Shaping a minibinder against a nitrite reductase subunit

A lone tryptophan, set in a loop between a proline and a histidine, marks the site we are looking at. It belongs to our target, an assimilatory nitrite reductase subunit from Haladaptataceae, or possibly one domain of it.

Here is the target: MGGRAEFPEGEGTMVEFDGREIAVFRSGDEFYAVENKCPHQGGPLSDGKVEETSVFCPWHGFEFDLTTGEHSHLGDLCVETYAAFVEDGTVYLSKE

And here is the starting binder, 64 residues long: PFSLKDFKNPRFRKSFEYFMENLRSGLSRGEMEKRISENLEPLRGRIEDYPVYEDMLRRFLAQQ

The predicted pose of the binder on its target:
Amino acid sequence: MGGRAEFPEGEGTMVEFDGREIAVFRSGDEFYAVENKCPHQGGPLSDGKVEETSVFCPWHGFEFDLTTGEHSHLGDLCVETYAAFVEDGTVYLSKE
Amino acid sequence: PFSLKDFKNPRFRKSFEYFMENLRSGLSRGEMEKRISENLEPLRGRIEDYPVYEDMLRRFLAQQ
Repeated sequence: MGGRAEFPEGEGTMVEFDGREIAVFRSGDEFYAVENKCPHQGGPLSDGKVEETSVFCPWHGFEFDLTTGEHSHLGDLCVETYAAFVEDGTVYLSKE
Repeated sequence: PFSLKDFKNPRFRKSFEYFMENLRSGLSRGEMEKRISENLEPLRGRIEDYPVYEDMLRRFLAQQ
């Protein structure tokens, strides 16, 4: 992926990984990655508002936990999560 | 009539506030109506704050 400086604090960045759109979020030295398409109607989570370890979908405001991929209350709404980590100043993604 | 202070869950209040930003971003009334319907349908009967959500969104649409 790109260098850690290419991922702004508190904002999402859409990247392509393994043929999928992935939203990557940075909070300090921690990175989170989820599938970019909101499971509700497909809104781009990379454009969403970020608060702590949550993102709010920009279309309907639905909140997802970046660490688990789960909607805060609707148990049947979830997004796939990916491992995101930094090595030698570069951000890498992997399936987990 | 409900207002922001009537939300019991501050996370749903935040979700509502961000959704209102989207509604006010230049959408036509028809687009607003569609988005509101899409928002309310999955929440019906599943969250405590649904009456607050529904009342405020429907009154907002009626004023457009």

Every structure is computed, and every verdict on binding comes from a prediction about the interface, not a measurement.

The binder presents two helices. The first runs along the target's Phe56 and Pro58, while the second faces His40 and Phe62, with His60 between them. Each trial mutates the template, our best design so far.

Trial 1. With arginine in place of Asn22, in the first helix, predicted affinity stands above the template's. Both residues hydrogen-bond to the backbone of the target's Pro58, but arginine rests against that proline instead of Trp59. The binder's Tyr18 leaves Glu51 for Pro58 and the Lys49 backbone, and its Arg35 gains a bond to the Trp59 backbone. This wider rearrangement may explain the gain. Arg22 joins the template.

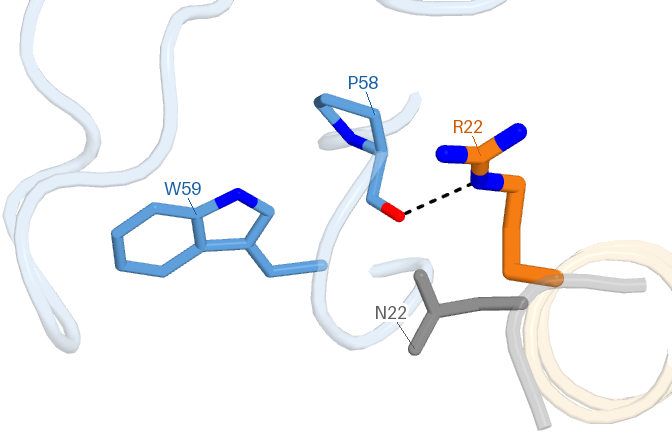
Arginine in place of Asn22 beside Pro58 and Trp59, with the old side chain gray, the new one orange and the target's residues blue. The close-ups each come from a single predicted structure, whose polar contacts are dashed; the text follows the consensus of the predictions, so the two can differ.

Trial 2. With tyrosine in place of Phe19, also in the first helix, the model suggests much poorer binding. Phenylalanine lies against the target's Trp59 and His60, whereas the variant cannot be placed reliably. Perhaps the added hydroxyl has neither room nor a partner.

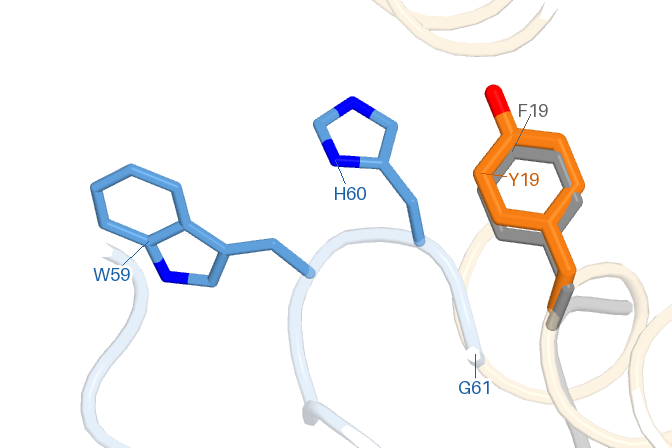
Tyrosine in place of Phe19, near the target's Trp59, His60 and Gly61.

Trial 3. When we put asparagine in place of Ser15, predicted affinity decreases sharply. Serine tucks against the target's Phe56 and hydrogen-bonds to the Gly61 backbone. Asparagine gives up both for a bond to Glu63, which suggests that this spot suits a small side chain.

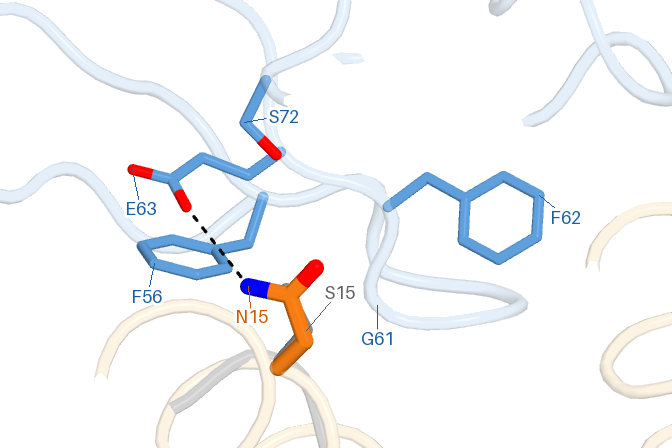
Asparagine in place of Ser15, with the target's Phe56, Gly61 and Glu63.

Trial 4. Histidine in place of Phe19 puts the design far below the template in predicted binding. Again no trustworthy pose emerges. Histidine is smaller than phenylalanine, so bulk cannot explain both failures; the surface of Trp59 and His60 probably prefers a nonpolar ring.

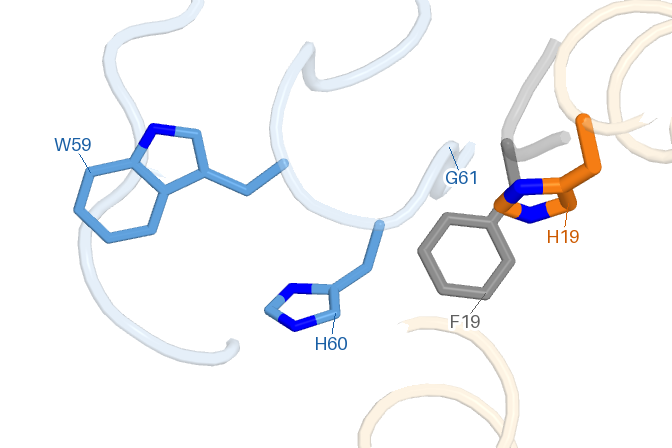
Histidine in place of Phe19, near the target's Trp59, His60 and Gly61.

Trial 5. Put glycine in place of Arg22, and expected binding is greatly diminished. Glycine has no side chain to reach the target's Pro58, and it tends to loosen helices. Either could matter, but the pose is too uncertain to tell.

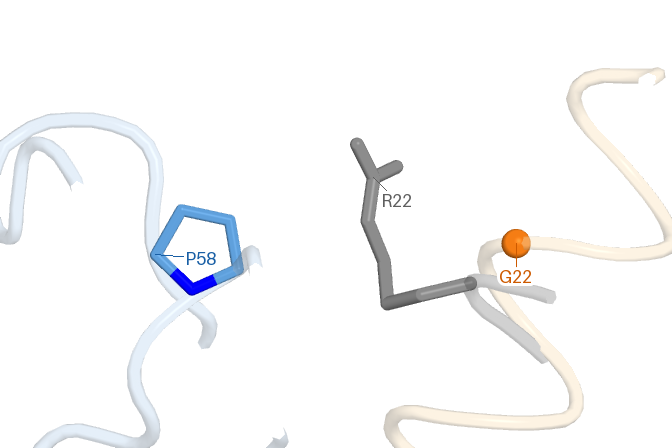
Glycine in place of Arg22 beside the target's Pro58, with the variant laid onto the earlier design's pose.

Trial 6. For the variant with methionine in place of Phe12 and phenylalanine in place of Glu38, predicted affinity falls steeply. In the first helix, Met12 keeps contact with the target's His73 but loses His71. In the second, Phe38 still touches His60 but cannot hydrogen-bond to it as glutamate does. We cannot divide the blame.

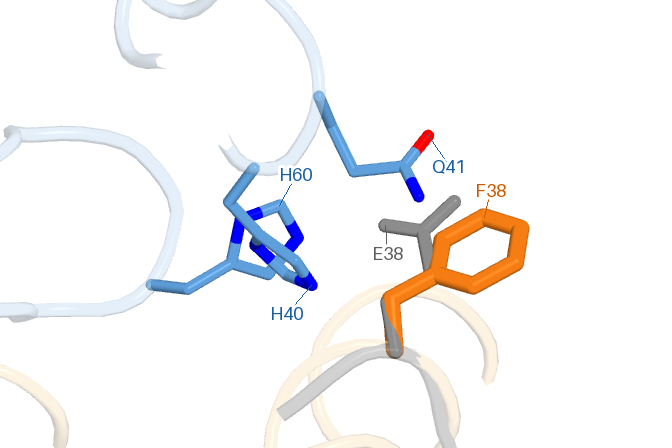
Phenylalanine in place of Glu38, with the target's His40, Gln41 and His60.

Trial 7. With arginine in place of Glu38, computed affinity stands far below the template's. Arginine lies against the target's Gln41 and His60, but the hydrogen bond to His60 disappears, and the binder's Arg35 loses hold of Trp59. An acceptor seems to be needed here, and a positive charge may also repel Arg35.

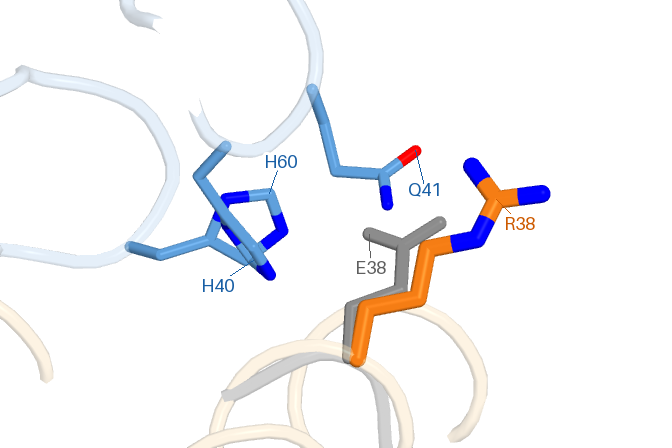
Arginine in place of Glu38, with the target's His40, Gln41 and His60.

Trial 8. With glutamate in place of Lys14 and tryptophan in place of Ser15, the binder is expected to bind less well. Position 14 stays on the target's Phe56, but its salt bridge with Glu51 becomes a meeting of like charges. Trp15 abandons Phe56 and Gly61 for Glu63, His71 and His73. Either mutation could be responsible.

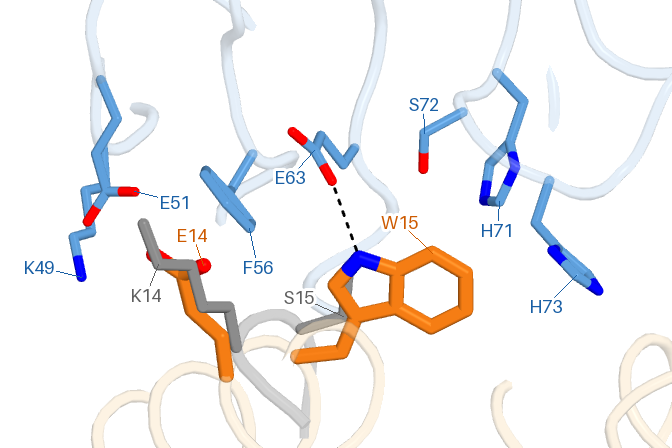
Glutamate in place of Lys14 and tryptophan in place of Ser15, with the target's Glu51, Phe56, Glu63, His71 and His73.

Trial 9. With threonine in place of Pro42, in the second helix, predicted affinity increases. Threonine keeps proline's contacts with the target's His40 and Phe62 and adds a hydrogen bond to His40. That apparently outweighs losing the bond from the binder's Glu38 backbone to His40, and Asn39's packing against His60. Thr42 is carried forward.

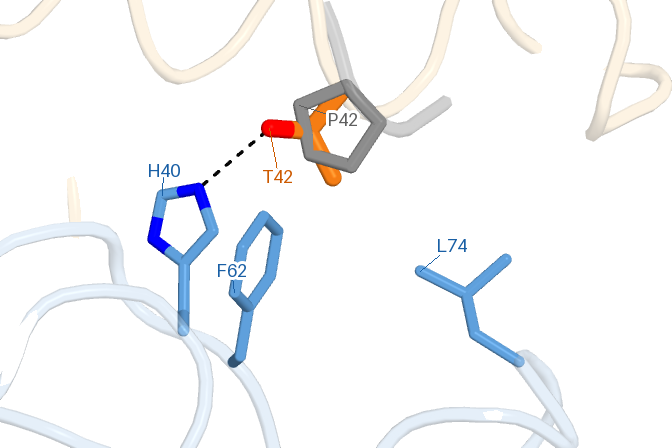
Threonine in place of Pro42, with the target's His40, Phe62 and Leu74.

Trial 10. Valine in place of Arg46, in the loop after the second helix, leaves predicted binding far below the template's. Both residues touch the target's Leu74, but only arginine forms a salt bridge with Asp76, and that is probably the main loss. The binder's Leu43 gains contact with Leu74, while its Phe12 slips off His71.

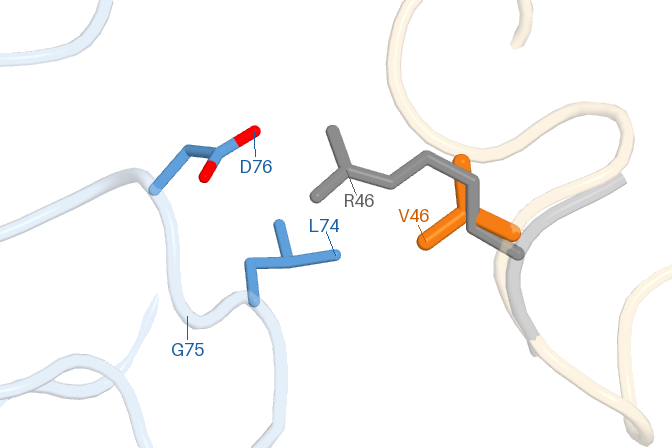
Valine in place of Arg46, with the target's Leu74, Gly75 and Asp76.

Trial 11. Put lysine in place of Glu38, and modelled binding is diminished. Lysine touches the target's Gln41 but loses His60 altogether, and the binder's Arg35 gives up its bond to Trp59 and its contact with His60. Glutamate may both engage the histidine and help position Arg35.

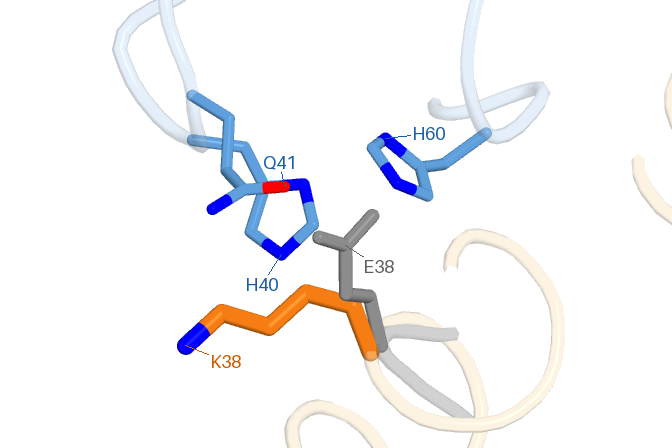
Lysine in place of Glu38, with the target's His40, Gln41 and His60.

Trial 12. For the variant with tyrosine in place of Arg46, predicted affinity falls a long way. The ring rests on the target's Leu74, but the Asp76 salt bridge is gone, and the binder's Phe12 again leaves His71. Size evidently does not substitute for charge.

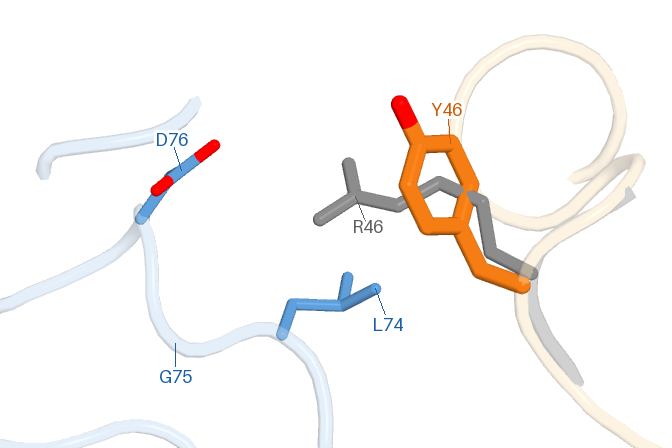
Tyrosine in place of Arg46, with the target's Leu74, Gly75 and Asp76.

Trial 13. With phenylalanine in place of Tyr18 and alanine in place of Glu38, predicted affinity stands far below the template's. Phe18 spreads onto the target's Gly48 and Cys57 but lacks the hydroxyl that bonds to the Lys49 backbone. Ala38 only grazes His40, Gln41 and His60. The binder's Arg22 and Arg35 also lose their bonds to the target's backbone. Broader packing seems not to repay these losses, though neither mutation is isolated.

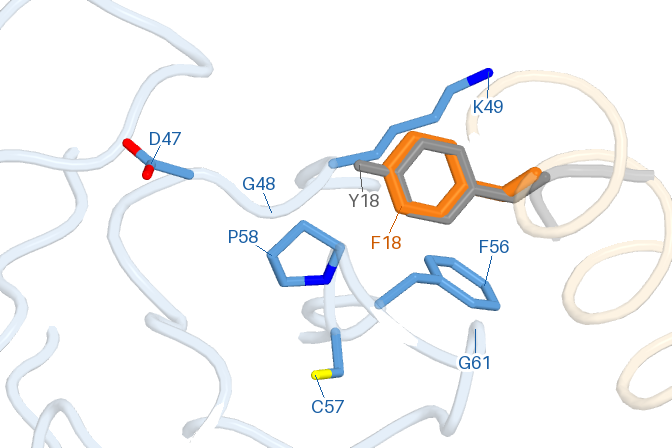
Phenylalanine in place of Tyr18, with the target's Gly48, Lys49, Phe56, Cys57 and Pro58.

Trial 14. With histidine in place of Tyr18 and phenylalanine in place of Thr42, the model points to weaker binding. His18 trades the target's Pro58 and the Lys49 backbone bond for Glu51. Phe42 reaches Leu77 but cannot hydrogen-bond to His40. Elsewhere, the binder's Ser15 leaves Phe56 and its Arg35 loses the Trp59 bond, so the cause remains open.

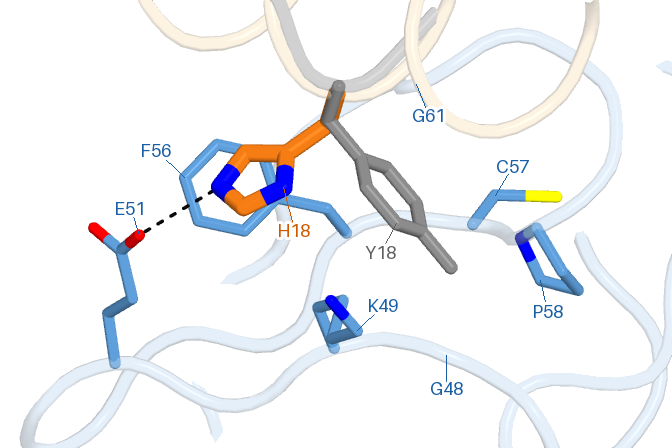
Histidine in place of Tyr18, with the target's Lys49, Glu51, Phe56 and Pro58.

Trial 15. With tryptophan in place of Glu38 and asparagine in place of Arg46, predicted affinity decreases greatly. Trp38 still touches the target's Gln41 and His60, and Asn46 touches Leu74, but the His60 hydrogen bond and the Asp76 salt bridge both vanish. Earlier single mutations suggest that each loss could hurt.

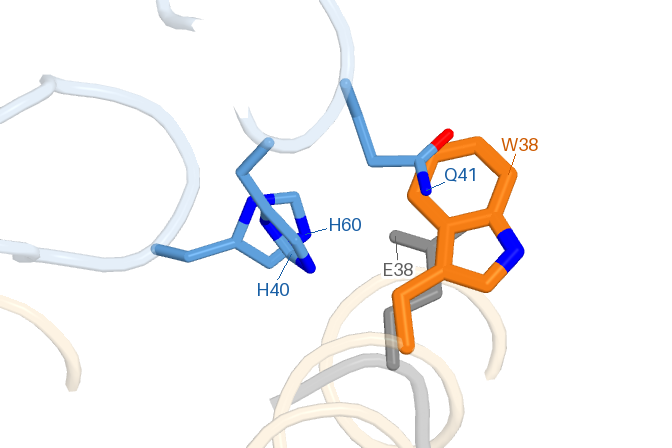
Tryptophan in place of Glu38, with the target's His40, Gln41 and His60.

Trial 16. Histidine in place of Arg11, together with leucine in place of Lys14, puts predicted binding above the template's. In the first helix, His11 exchanges a salt bridge with the target's Glu63 for a hydrogen bond, and nestles against Glu63 and Ser72. Leu14 gives up the Glu51 salt bridge but stays on Phe56, a natural partner for a nonpolar side chain. Closer fit may outweigh charge here, though neither mutation can take the credit alone. Both join the template.

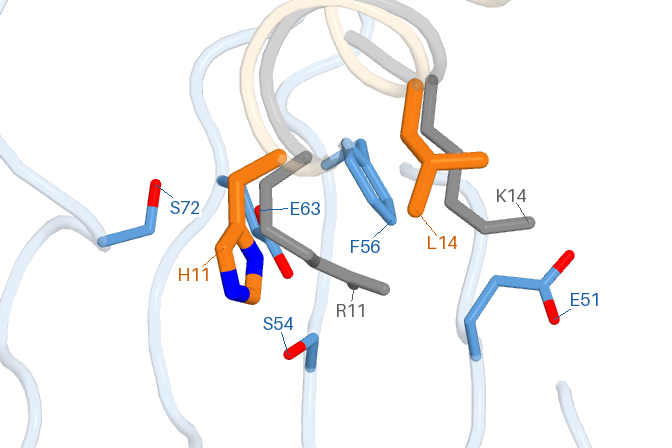
Histidine in place of Arg11 and leucine in place of Lys14, with the target's Glu51, Phe56, Glu63 and Ser72.

Trial 17. Put glutamate in place of Arg22, and predicted binding is severely diminished. Glutamate touches the target's Pro58 and Trp59 but, unlike arginine or asparagine, cannot donate a hydrogen bond to the Pro58 carbonyl, a likely reason for the drop. The binder's Tyr18 also swings back to Glu51, away from Pro58 and the Lys49 backbone.

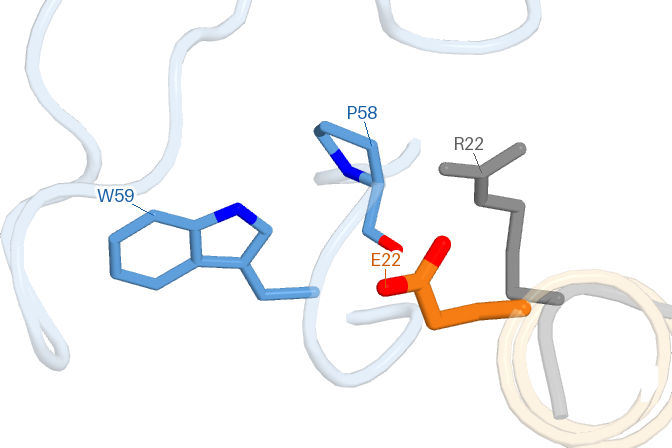
Glutamate in place of Arg22, with the target's Pro58 and Trp59.

The best design is therefore that of trial 16, carrying His11, Leu14, Arg22 and Thr42. Its interface is confidently modelled, and it is predicted to bind far better than the starting design.

Here is its sequence: PFSLKDFKNPHFRLSFEYFMERLRSGLSRGEMEKRISENLETLRGRIEDYPVYEDMLRRFLAQQ

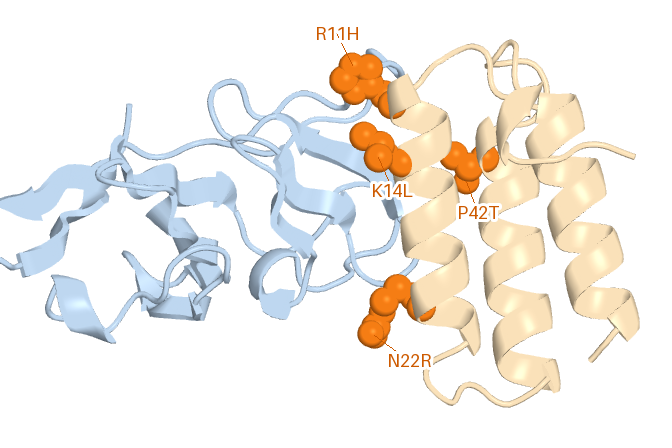
The whole final complex, with the target pale blue, the binder pale orange and the side chains that differ from the start as orange spheres.

So what does this target want? Along the binder's first helix, the predictions favor small, polar Ser15 against the target's Phe56 and Gly61, nonpolar Phe19 on Trp59 and His60, and a long hydrogen-bond donor, Arg22, at the Pro58 backbone. They also favor His11 by Glu63 and Leu14 on Phe56, as a pair. The binder's Phe12 and Tyr18 look worth keeping, although neither was changed alone.

On the other side, the predictions favor an acceptor, Glu38, for the target's His60, a small hydroxyl-bearing residue, Thr42, for His40, and a positive charge, Arg46, for Asp76. They argue against larger side chains at binder position 15, polar rings at 19, glycine or an acid at 22, positive charge at 38 and neutral residues at 46. Above all, they discourage trading the polar bonds at 22, 38 and 46 for packing alone.